Student: Our target is a sensor of an ECF-type sigma factor from Bacteroidota. Its largely helical site mixes greasy side chains with many lysines and arginines. How does a binder cover the former while accommodating all that positive charge?

The target sequence is: MNTNNSIRILILFLLTTTFFYGQNRPIRDKIKTLKVAFITERLSLTSEEAQVFWPIYNEHEDKIEAIKRKERREIRAKLMNFDELSEKQADALLNDLIALENEKHQLNVNFMEKMSKAITSKKTFLLIKAEEDFKKRLLKEMRDRRRSGG

The starting minibinder, 83 residues long, is: MTIEEAAEDIYDFLDNDDEMDEDEKDFLKDLAEEVLDSLEDGDDERAREVAAELVAFADYFNDQGNIFLDALLSELDYALQNQ

Backbone model:
């Protein structure tokens, strides 16, 4: 069975067998599982490369998620009352957002530098492309499922 | 904020957004419409299922980490947990 068909079948299986509702965490975990399989195949990671790759990749994902949680925690209530922010409060909020954006940017730069040393620059470019390709594949499968099963 | 209000706000945000890929926006807007259509039909269980998908996929496609979208997704997620 060719690899493209196996990934498509796996995506369809995960999307059709989800029995938990009202929570988005199981869906995110399933997407992550599918992405791991896709990346492993696309990069042709050796066992030795995988032992170094996944700790770096997972640490980066955790750090980015932590920044996302910080943005939500520190911004959400203020965004709900935006029209009532004073200029001083808006300036402080903007400075906080700029600081978080700078931290996120630095995490991404550090990730690419660490990854290129761990698995080569060529495979780091393959990772960047593989993540984009996975997003397109997942989106296409989800849209096809909605059209056909409607 | 109710599920309906959050889904409407997410739809409006995506409709006016210029940064996210158009195919991603179209898919997410379709999910938001299905939430609203399901609520109109009285199918609250379906609305909640689709809303959970909307939160998960929108979060996944929000590569840039747009804070306004993140705030709206948090409101929908909160509504799902508390309604």
């Amino acid at each position: 069975m060719n690899t493209n068909n196996s990934i498509r079948i796996l995506i369809l299986f995960l999307l059709t067998t989800t029995f938990f509702y009202g929570q988005n965490r199981p869906i995110r975990d399933k997407i992550k599982t599918l992405k791991v399989a896709f990346i492993t195949e696309r990069l042709s990671l050796t066992s030795e490369e995988a032992q170094v790759f996944w700790p770096i990749y997972n640490e980066h994902e955790d750090k980015i998620e932590a920044i996302k949680r910080k943005e939500r925690r520190e911004i959400r209530a203020k965004l709900m009352n935006f029209d009532e922010l004073s200029e001083k409060q808006a300036d402080a909020l903007l400075n906080d957002l700029i600081a978080l954006e700078n931290e996120k940017h630095q995490l991404n730069v550090n990730f690419m530098e660490k990854m290129s040393k761990a698995i080569t620059s060529k495979k780091t470019f393959l990772l960047i492309k593989a993540e984009e390709d996975f997003k397109k594949r997942l989106l296409k499968e989800m849209r096809d499922r909605r059209r056909s099963g409607g | 904020m109710t599920i309906e209000e959050a889904a409407e706000d997410i739809y409006d945000f995506l409709d006016n957004d210029d940064e996210m890929d158009e195919d991603e926006k179209d898919f997410l807007k379709d999910l938001a419409e299905e939430v609203l259509d399901s609520l109109e039909d009285g199918d609250d269980e379906r609305a909640r299922e689709v809303a959970a998908e909307l939160v998960a996929f929108a979060d996944y496609f929000n590569d840039q980490g747009n804070i306004f979208l993140d705030a709206l997704l948090s409101e929908l997620d909160y509504a799902l947990q508390n309604q």

Tutor: We can compare mutants of the binder, each against the best design so far. All structures and binding effects here are computed, and none is measured.

Student: The first mutant is p.Phe57Glu/p.Tyr60Phe/p.Leu80Gln. Phe57 rests on target Ile31, Leu138 and Met142, Tyr60 on target Ile31, Phe134 and Lys135, and Leu80 has no steady partner. Should we consider this a downgrade?

Tutor: Yes, a large predicted downgrade, with no reliable binding pose. Putting a carboxylate into the hydrophobic patch under Phe57 is a plausible cause, though the three changes are not separated.

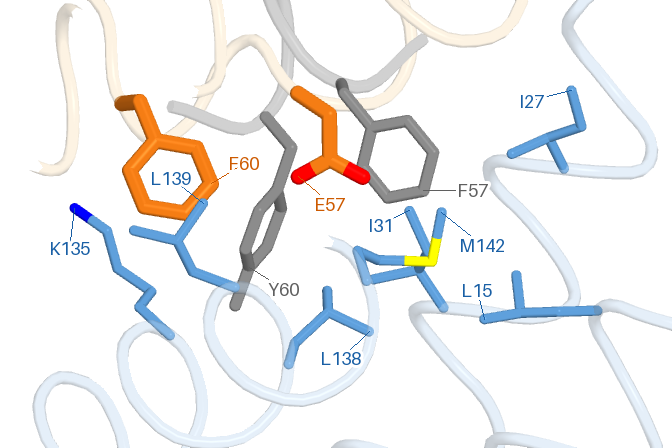
Changes p.Tyr60Phe/p.Phe57Glu laid onto the earlier pose near target Ile31, Leu138 and Met142, with old side chains gray, new ones orange and target residues blue. Throughout, dashed lines are the polar contacts of just the one model drawn; only those that persist from model to model count as bonds in the text.

Student: Binder Asp23 forms a salt bridge with target Arg143. Say we introduce p.Asp23Glu. Gain, loss, or no real change?

Tutor: No real change in predicted binding. Glutamate only grazes target Leu139 and Arg143, so that particular bridge seems dispensable, at least when the charge is kept. The starting design stays.

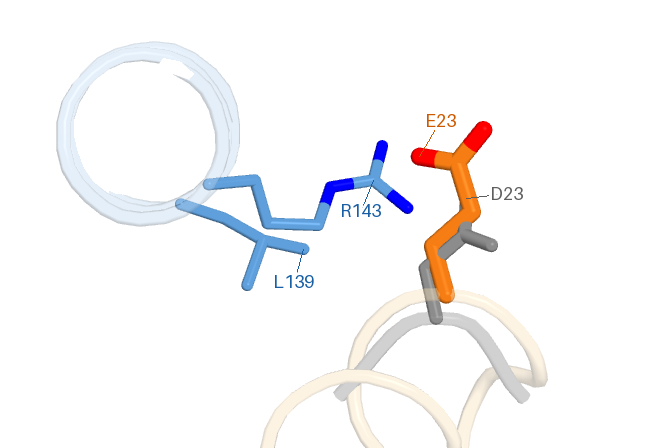
Change p.Asp23Glu beside target Leu139 and Arg143.

Student: Is p.Ala52Ser/p.Ala56Met/p.Phe61Trp harmful or helpful? Ala52 brushes target Gln23 and Ile27, Ala56 sits against Ile27, and Phe61 against target Lys135 and Leu139.

Tutor: Neither; it is predicted to be roughly neutral and is not kept. Ser52 has no steady contact, Met56 reaches target Ile27, Arg28 and Ile31, and Trp61 keeps the old partners. The pose shifts and two salt bridges elsewhere disappear, perhaps offsetting the added packing.

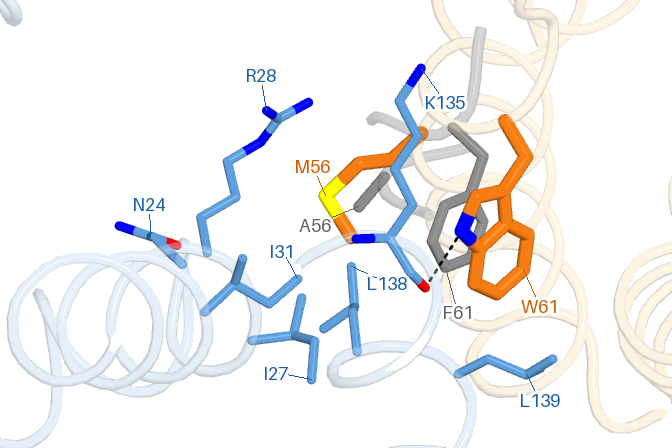
Changes p.Ala56Met/p.Phe61Trp with target Ile27, Arg28, Ile31, Lys135 and Leu139.

Student: Describe the predicted affinity after p.Glu24Asp/p.Leu31Phe/p.Ala56Lys. Glu24 pairs with target Lys135, Leu31 leans on target Arg146, and Ala56 on target Ile27.

Tutor: Predicted affinity falls sharply, and the binder cannot be placed with confidence. Lys56 would bring positive charge to a hydrophobic spot on an already basic surface, but the shorter acid or the bulkier Phe31 may also contribute.

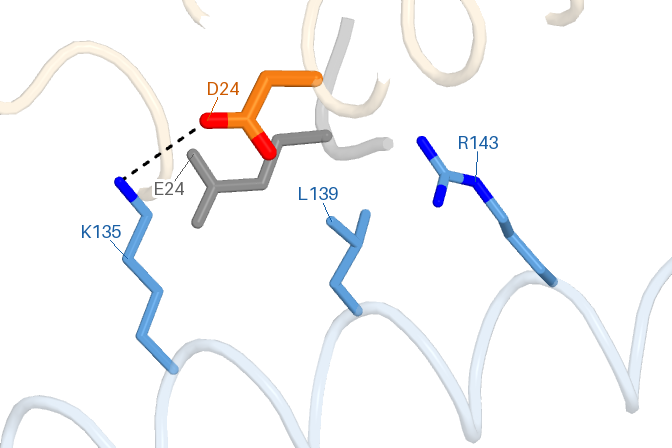
Change p.Glu24Asp near target Lys135, Leu139 and Arg143.

Student: Does p.Phe27Gln/p.Ala56Leu/p.Ile67Lys bring stronger predicted binding? Phe27 lies across target Leu139, Met142, Arg143 and Arg146, Ala56 meets target Ile27, and Ile67 meets target Glu71, Leu79 and Leu97.

Tutor: No, modelled binding weakens greatly, leaving no trustworthy pose. Two well-packed hydrophobic side chains become polar together, which probably undermines separate parts of the interface.

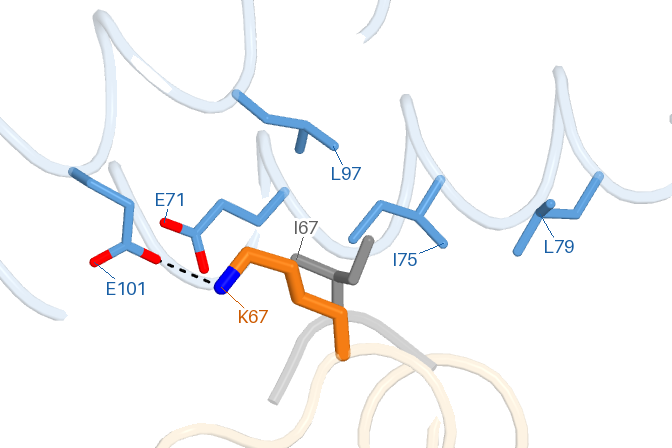
Change p.Ile67Lys among target Glu71, Ile75, Leu79 and Leu97.

Student: In p.Asp23Gln/p.Asp30Glu/p.Tyr60Lys, we replace the acid paired with target Arg143, an acid skimming target Arg146, and the ring against target Ile31, Phe134 and Lys135. Is that a downgrade?

Tutor: Yes, a severe one in the prediction, and no convincing complex forms. A likely contributor is Lys60, which gives up aromatic packing and would sit beside the like charge of target Lys135.

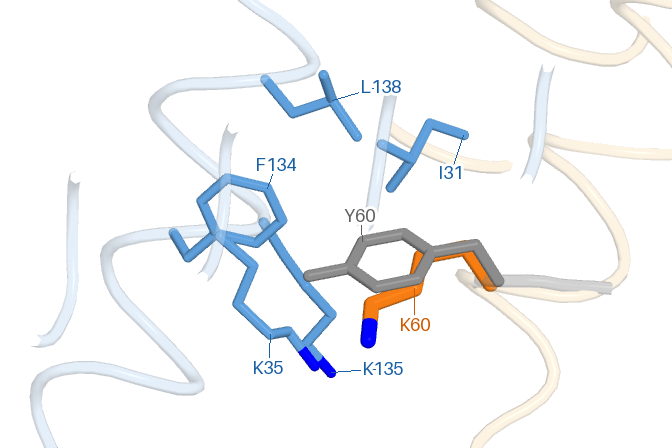
Change p.Tyr60Lys with target Ile31, Lys35, Phe134 and Lys135.

Student: Say we build p.Asp26Tyr/p.Gln64Lys. The old residues only lightly touch target Arg143 and Lys104, respectively. Gain, loss, or no real change?

Tutor: No real change is predicted, so it is set aside. Neither new side chain holds a contact. Binder Asp30 gains a bridge to target Arg146 while binder Asp70 loses one to target Arg72, possibly an even trade.

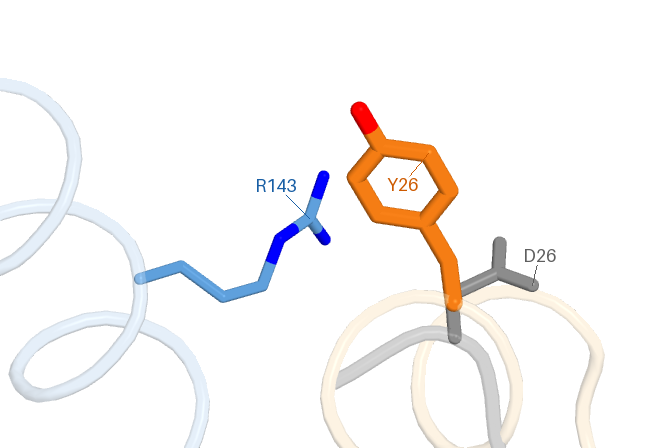
Change p.Asp26Tyr beside target Arg143.

Student: Is p.Asp26Phe/p.Asp30Thr/p.Asp70Tyr harmful or helpful? Asp26 and Asp30 graze target Arg143 and Arg146, respectively. Asp70 bridges to target Arg72, though it also lies near the like charge of target Glu71.

Tutor: Very harmful, by prediction, with no dependable pose. Removing three acids probably worsens the match to this basic site. Asp70 has the clearest interaction to lose, but its share is not isolated.

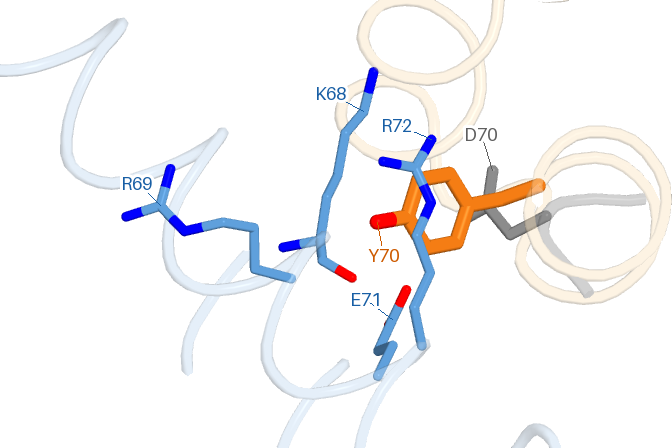
Change p.Asp70Tyr laid onto the earlier pose, near target Lys68, Glu71 and Arg72.

Student: Binder Ser74 just reaches target Arg72 and Arg76. What happens to predicted affinity with p.Ser74Asp?

Tutor: Predicted affinity rises. Asp74 settles against target Arg72 and forms a salt bridge, so the gain likely comes from offering a full negative charge where there was only a hydroxyl. This becomes the best design so far.

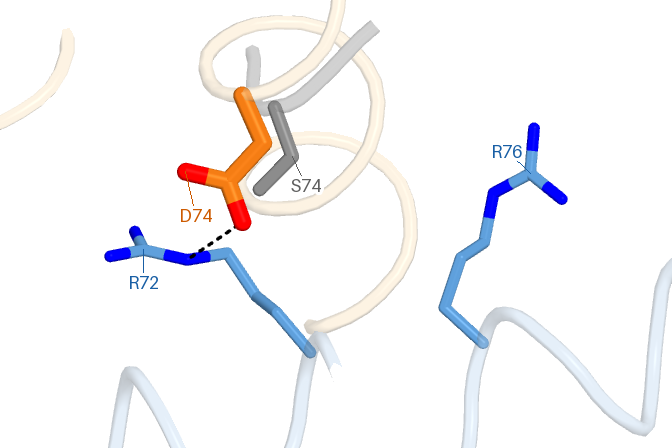
Change p.Ser74Asp with target Arg72 and Arg76.

Student: Does adding p.Ala52Asn/p.Glu53Met strengthen predicted binding? Ala52 brushes target Ile27, and Glu53 rests against it.

Tutor: Yes, stronger binding is predicted, and both changes carry forward. Asn52 still only brushes Ile27, while Met53 lies against it, plausibly suiting that hydrocarbon better than an acid does. Binder Asp70 also gains a bridge to target Arg76. Neither change can take sole credit.

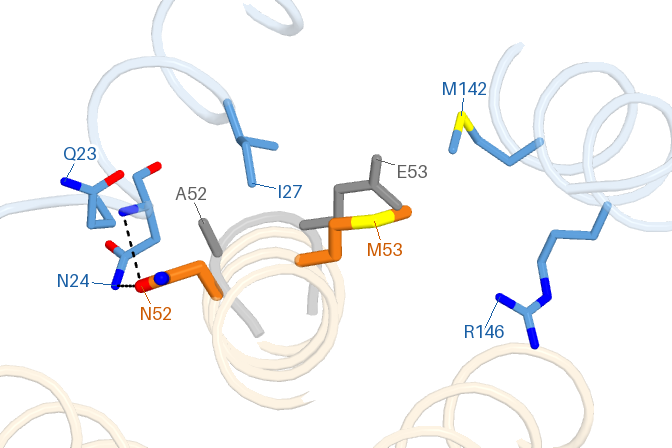
Changes p.Glu53Met/p.Ala52Asn near target Gln23, Asn24 and Ile27.

Student: Given that slight contact between binder Asn52 and target Ile27, should p.Asn52Trp count as a downgrade?

Tutor: Yes, a predicted downgrade. The large ring merely skims target Gln23 and Ile27. Farther away, binder Asp74 gains contact with target Arg76, but binder Asp70 loses its bridge there and binder Glu75 leaves target Met80. The bulk may disturb the seating without adding useful packing.

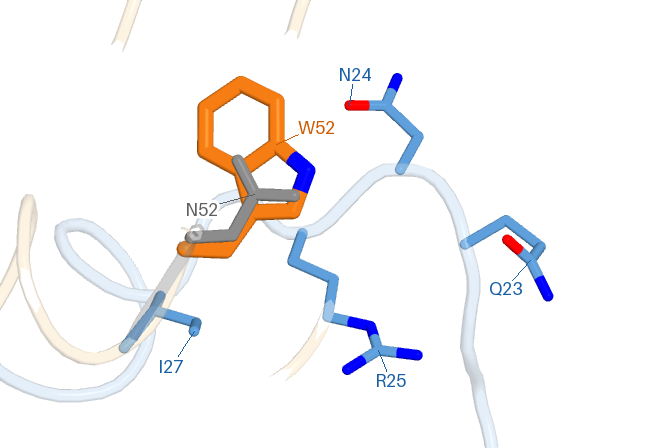
Change p.Asn52Trp beside target Gln23, Asn24, Arg25 and Ile27.

Student: Say we make p.Asp23Thr/p.Phe68Val. Asp23 pairs with target Arg143, and Phe68 covers target Leu79. Gain, loss, or no real change?

Tutor: A predicted loss. Thr23 touches target Leu139 and Arg143 but cannot form a salt bridge, and Val68 has no lasting contact. The missing charge, the shorter hydrophobic reach, or both could be responsible.

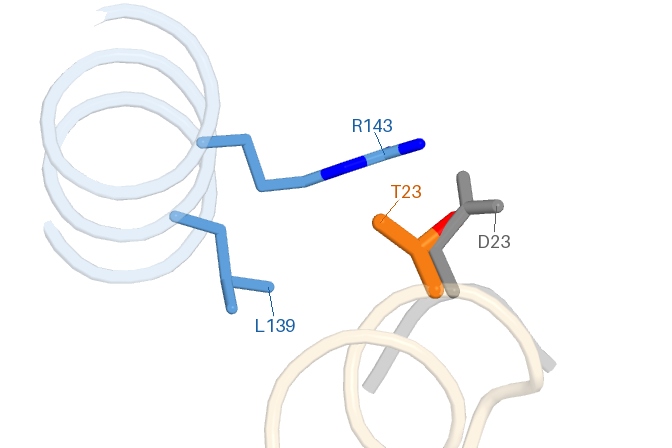
Change p.Asp23Thr with target Leu139 and Arg143.

Student: Binder Asp77 has no steady contact with the target. Is p.Asp77Ser harmful or helpful?

Tutor: Harmful, in the prediction. Ser77 has no partner either, so local contacts do not explain it. Elsewhere, binder Asp70 loses its bridge to target Arg76 as binder Glu75 gains one, and binder Ile67 leaves target Leu79. Reduced long-range attraction is one possibility. Asp77 stays.

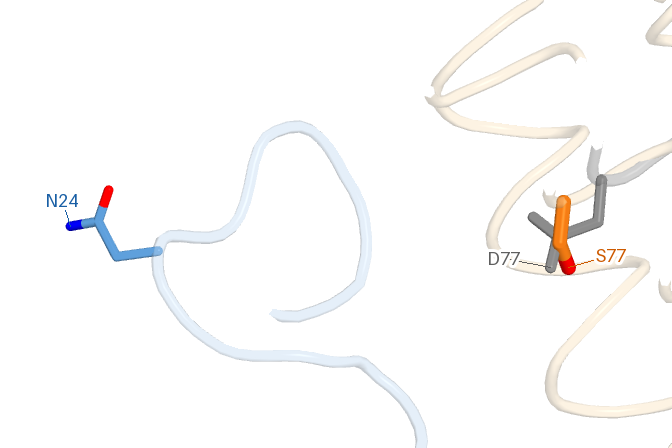
Change p.Asp77Ser near target Asn24.

Student: Describe the predicted affinity after p.Asp26Glu/p.Tyr60Phe/p.Asp63Gly. Asp26 grazes target Arg143, Tyr60 now contacts target Ile31, Phe134, Lys135 and Leu138, and Asp63, in a loop, bridges to that lysine.

Tutor: Predicted affinity rises, and all three join the best design so far. Glu26 remains peripheral, Phe60 keeps the ring's partners, and the Gly63 backbone hydrogen-bonds to target Lys68. Binder Asp59 gains a bridge to that lysine, although binder Asp70 loses its own to target Arg76. Glycine may let the loop fit more closely, and the tyrosine hydroxyl appears unnecessary, but the contributions are entangled.

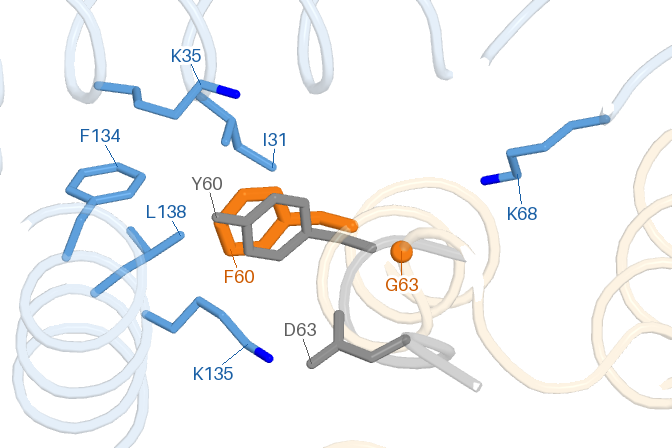
Changes p.Tyr60Phe/p.Asp63Gly with target Ile31, Lys68, Phe134, Lys135 and Leu138.

Student: Does p.Glu34Gln/p.Gly65Tyr/p.Asp70His give stronger predicted binding? Glu34 bridges to target Arg146, Gly65 brushes target Lys104, and Asp70 lies against target Arg72, near Glu71.

Tutor: No, computed binding weakens greatly. Gln34 hardly reaches Arg146, Tyr65 finds no steady partner, and His70 rests on target Arg76. Binder Phe27 and Leu31 also lose Arg146, which pairs with binder Asp30. Losing two acids may be the cost, or the loop may need its glycine.

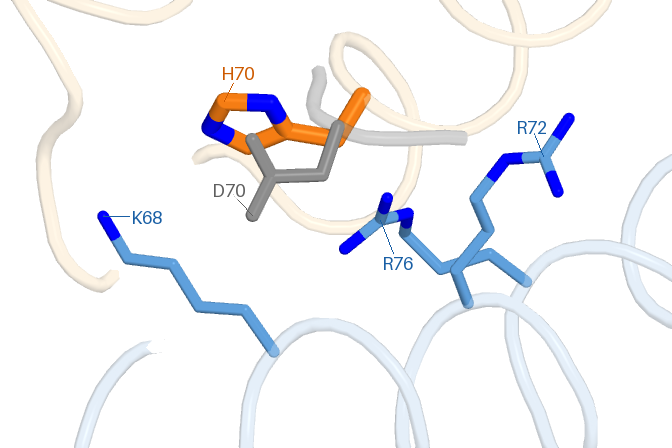
Change p.Asp70His among target Lys68, Arg72 and Arg76.

Student: Binder Glu49 makes only glancing contact with target Tyr21. Should p.Glu49Ala be considered a downgrade?

Tutor: No, a predicted upgrade, and it is kept. Ala49 nestles against target Phe20, suggesting that a small nonpolar group suits this aromatic loop better than a carboxylate. Distant contacts also rearrange, with binder Ile67 trading target Leu97 for Arg76 and Leu79.

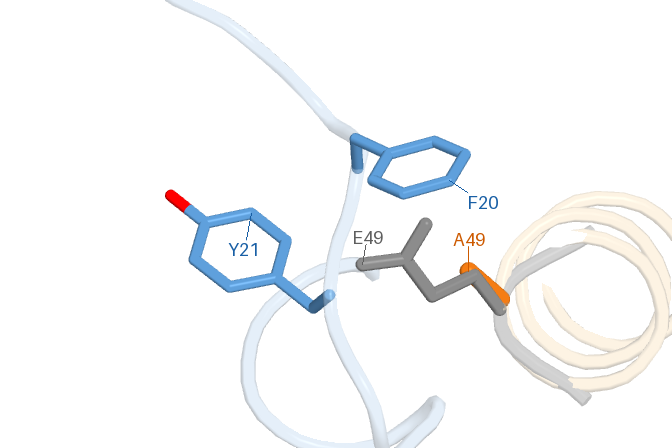
Change p.Glu49Ala beside target Phe20 and Tyr21.

Student: Say we introduce p.Glu26Ile, where the glutamate just skims target Arg143. Gain, loss, or no real change?

Tutor: No real change in expected binding, so Glu26 stays. Ile26 has no steady partner, which fits a tolerant position at the rim. Binder Asp74 gains a bridge to target Arg72 without evident benefit.

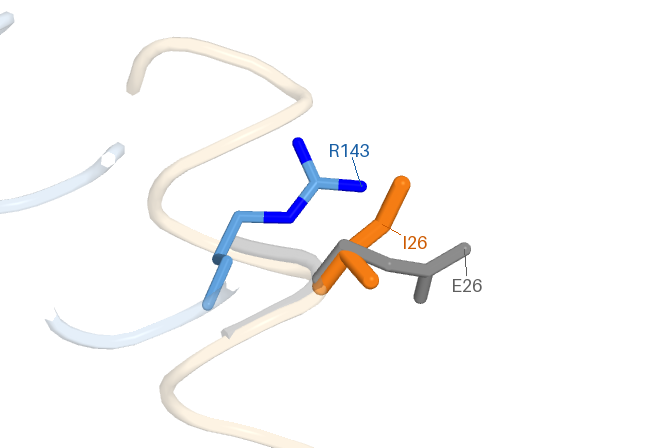
Change p.Glu26Ile near target Arg143.

Student: Which design comes out best overall?

Tutor: The one carrying p.Asp26Glu/p.Glu49Ala/p.Ala52Asn/p.Glu53Met/p.Tyr60Phe/p.Asp63Gly/p.Ser74Asp. It is predicted to bind far better than the start, with a confidently modelled interface.

Its sequence is: MTIEEAAEDIYDFLDNDDEMDEDEKEFLKDLAEEVLDSLEDGDDERARAVANMLVAFADFFNGQGNIFLDALLDELDYALQNQ

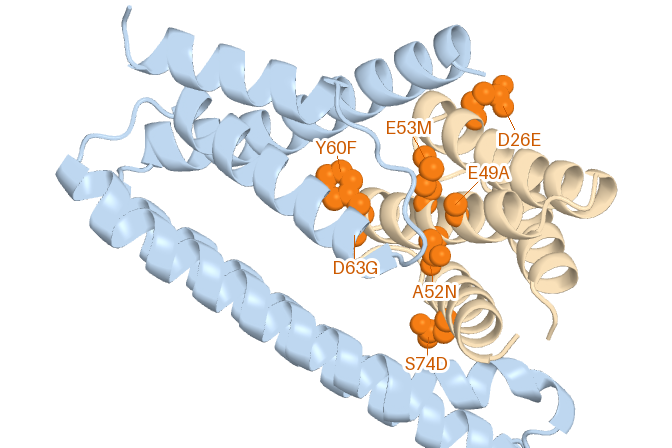
The whole final complex, with the target pale blue, the binder pale orange and side chains that differ from the start as orange spheres.

Student: So what does this target want from a binder?

Tutor: The predictions favor a hydrophobic center bordered by acids. Binder Phe27, Phe57, Phe60 and Phe61 cover the surface around target Ile31, Phe134, Leu138, Leu139 and Met142, while binder Ile67 and Phe68 cover target Leu79. Toward target Phe19, Phe20 and Ile27, nonpolar side chains are favored: a small one at binder position 49 and, as part of a pair of changes, methionine at 53. Its companion Asn52 hydrogen-bonds to target Gly22 and Asn24 in the final model.

Around that center, binder Asp23, Glu24 and Glu34 pair with target Arg143, Lys135 and Arg146, respectively. Binder Asp59 meets target Arg28 and Lys68, with the backbone of binder Gly63 also holding that lysine, and binder Asp70 and Asp74 face target Arg72 and Arg76.

The predictions disfavor charged or polar replacements in the hydrophobic patches and stripping away several acids together, though that evidence comes from combined changes. Single changes argue against tryptophan at 52 and serine in place of Asp77, while position 26 is tolerant. Above all, they favor matching each side chain to its neighbors: an acid at 74 beside arginines, and an alanine at 49 beside aromatic rings.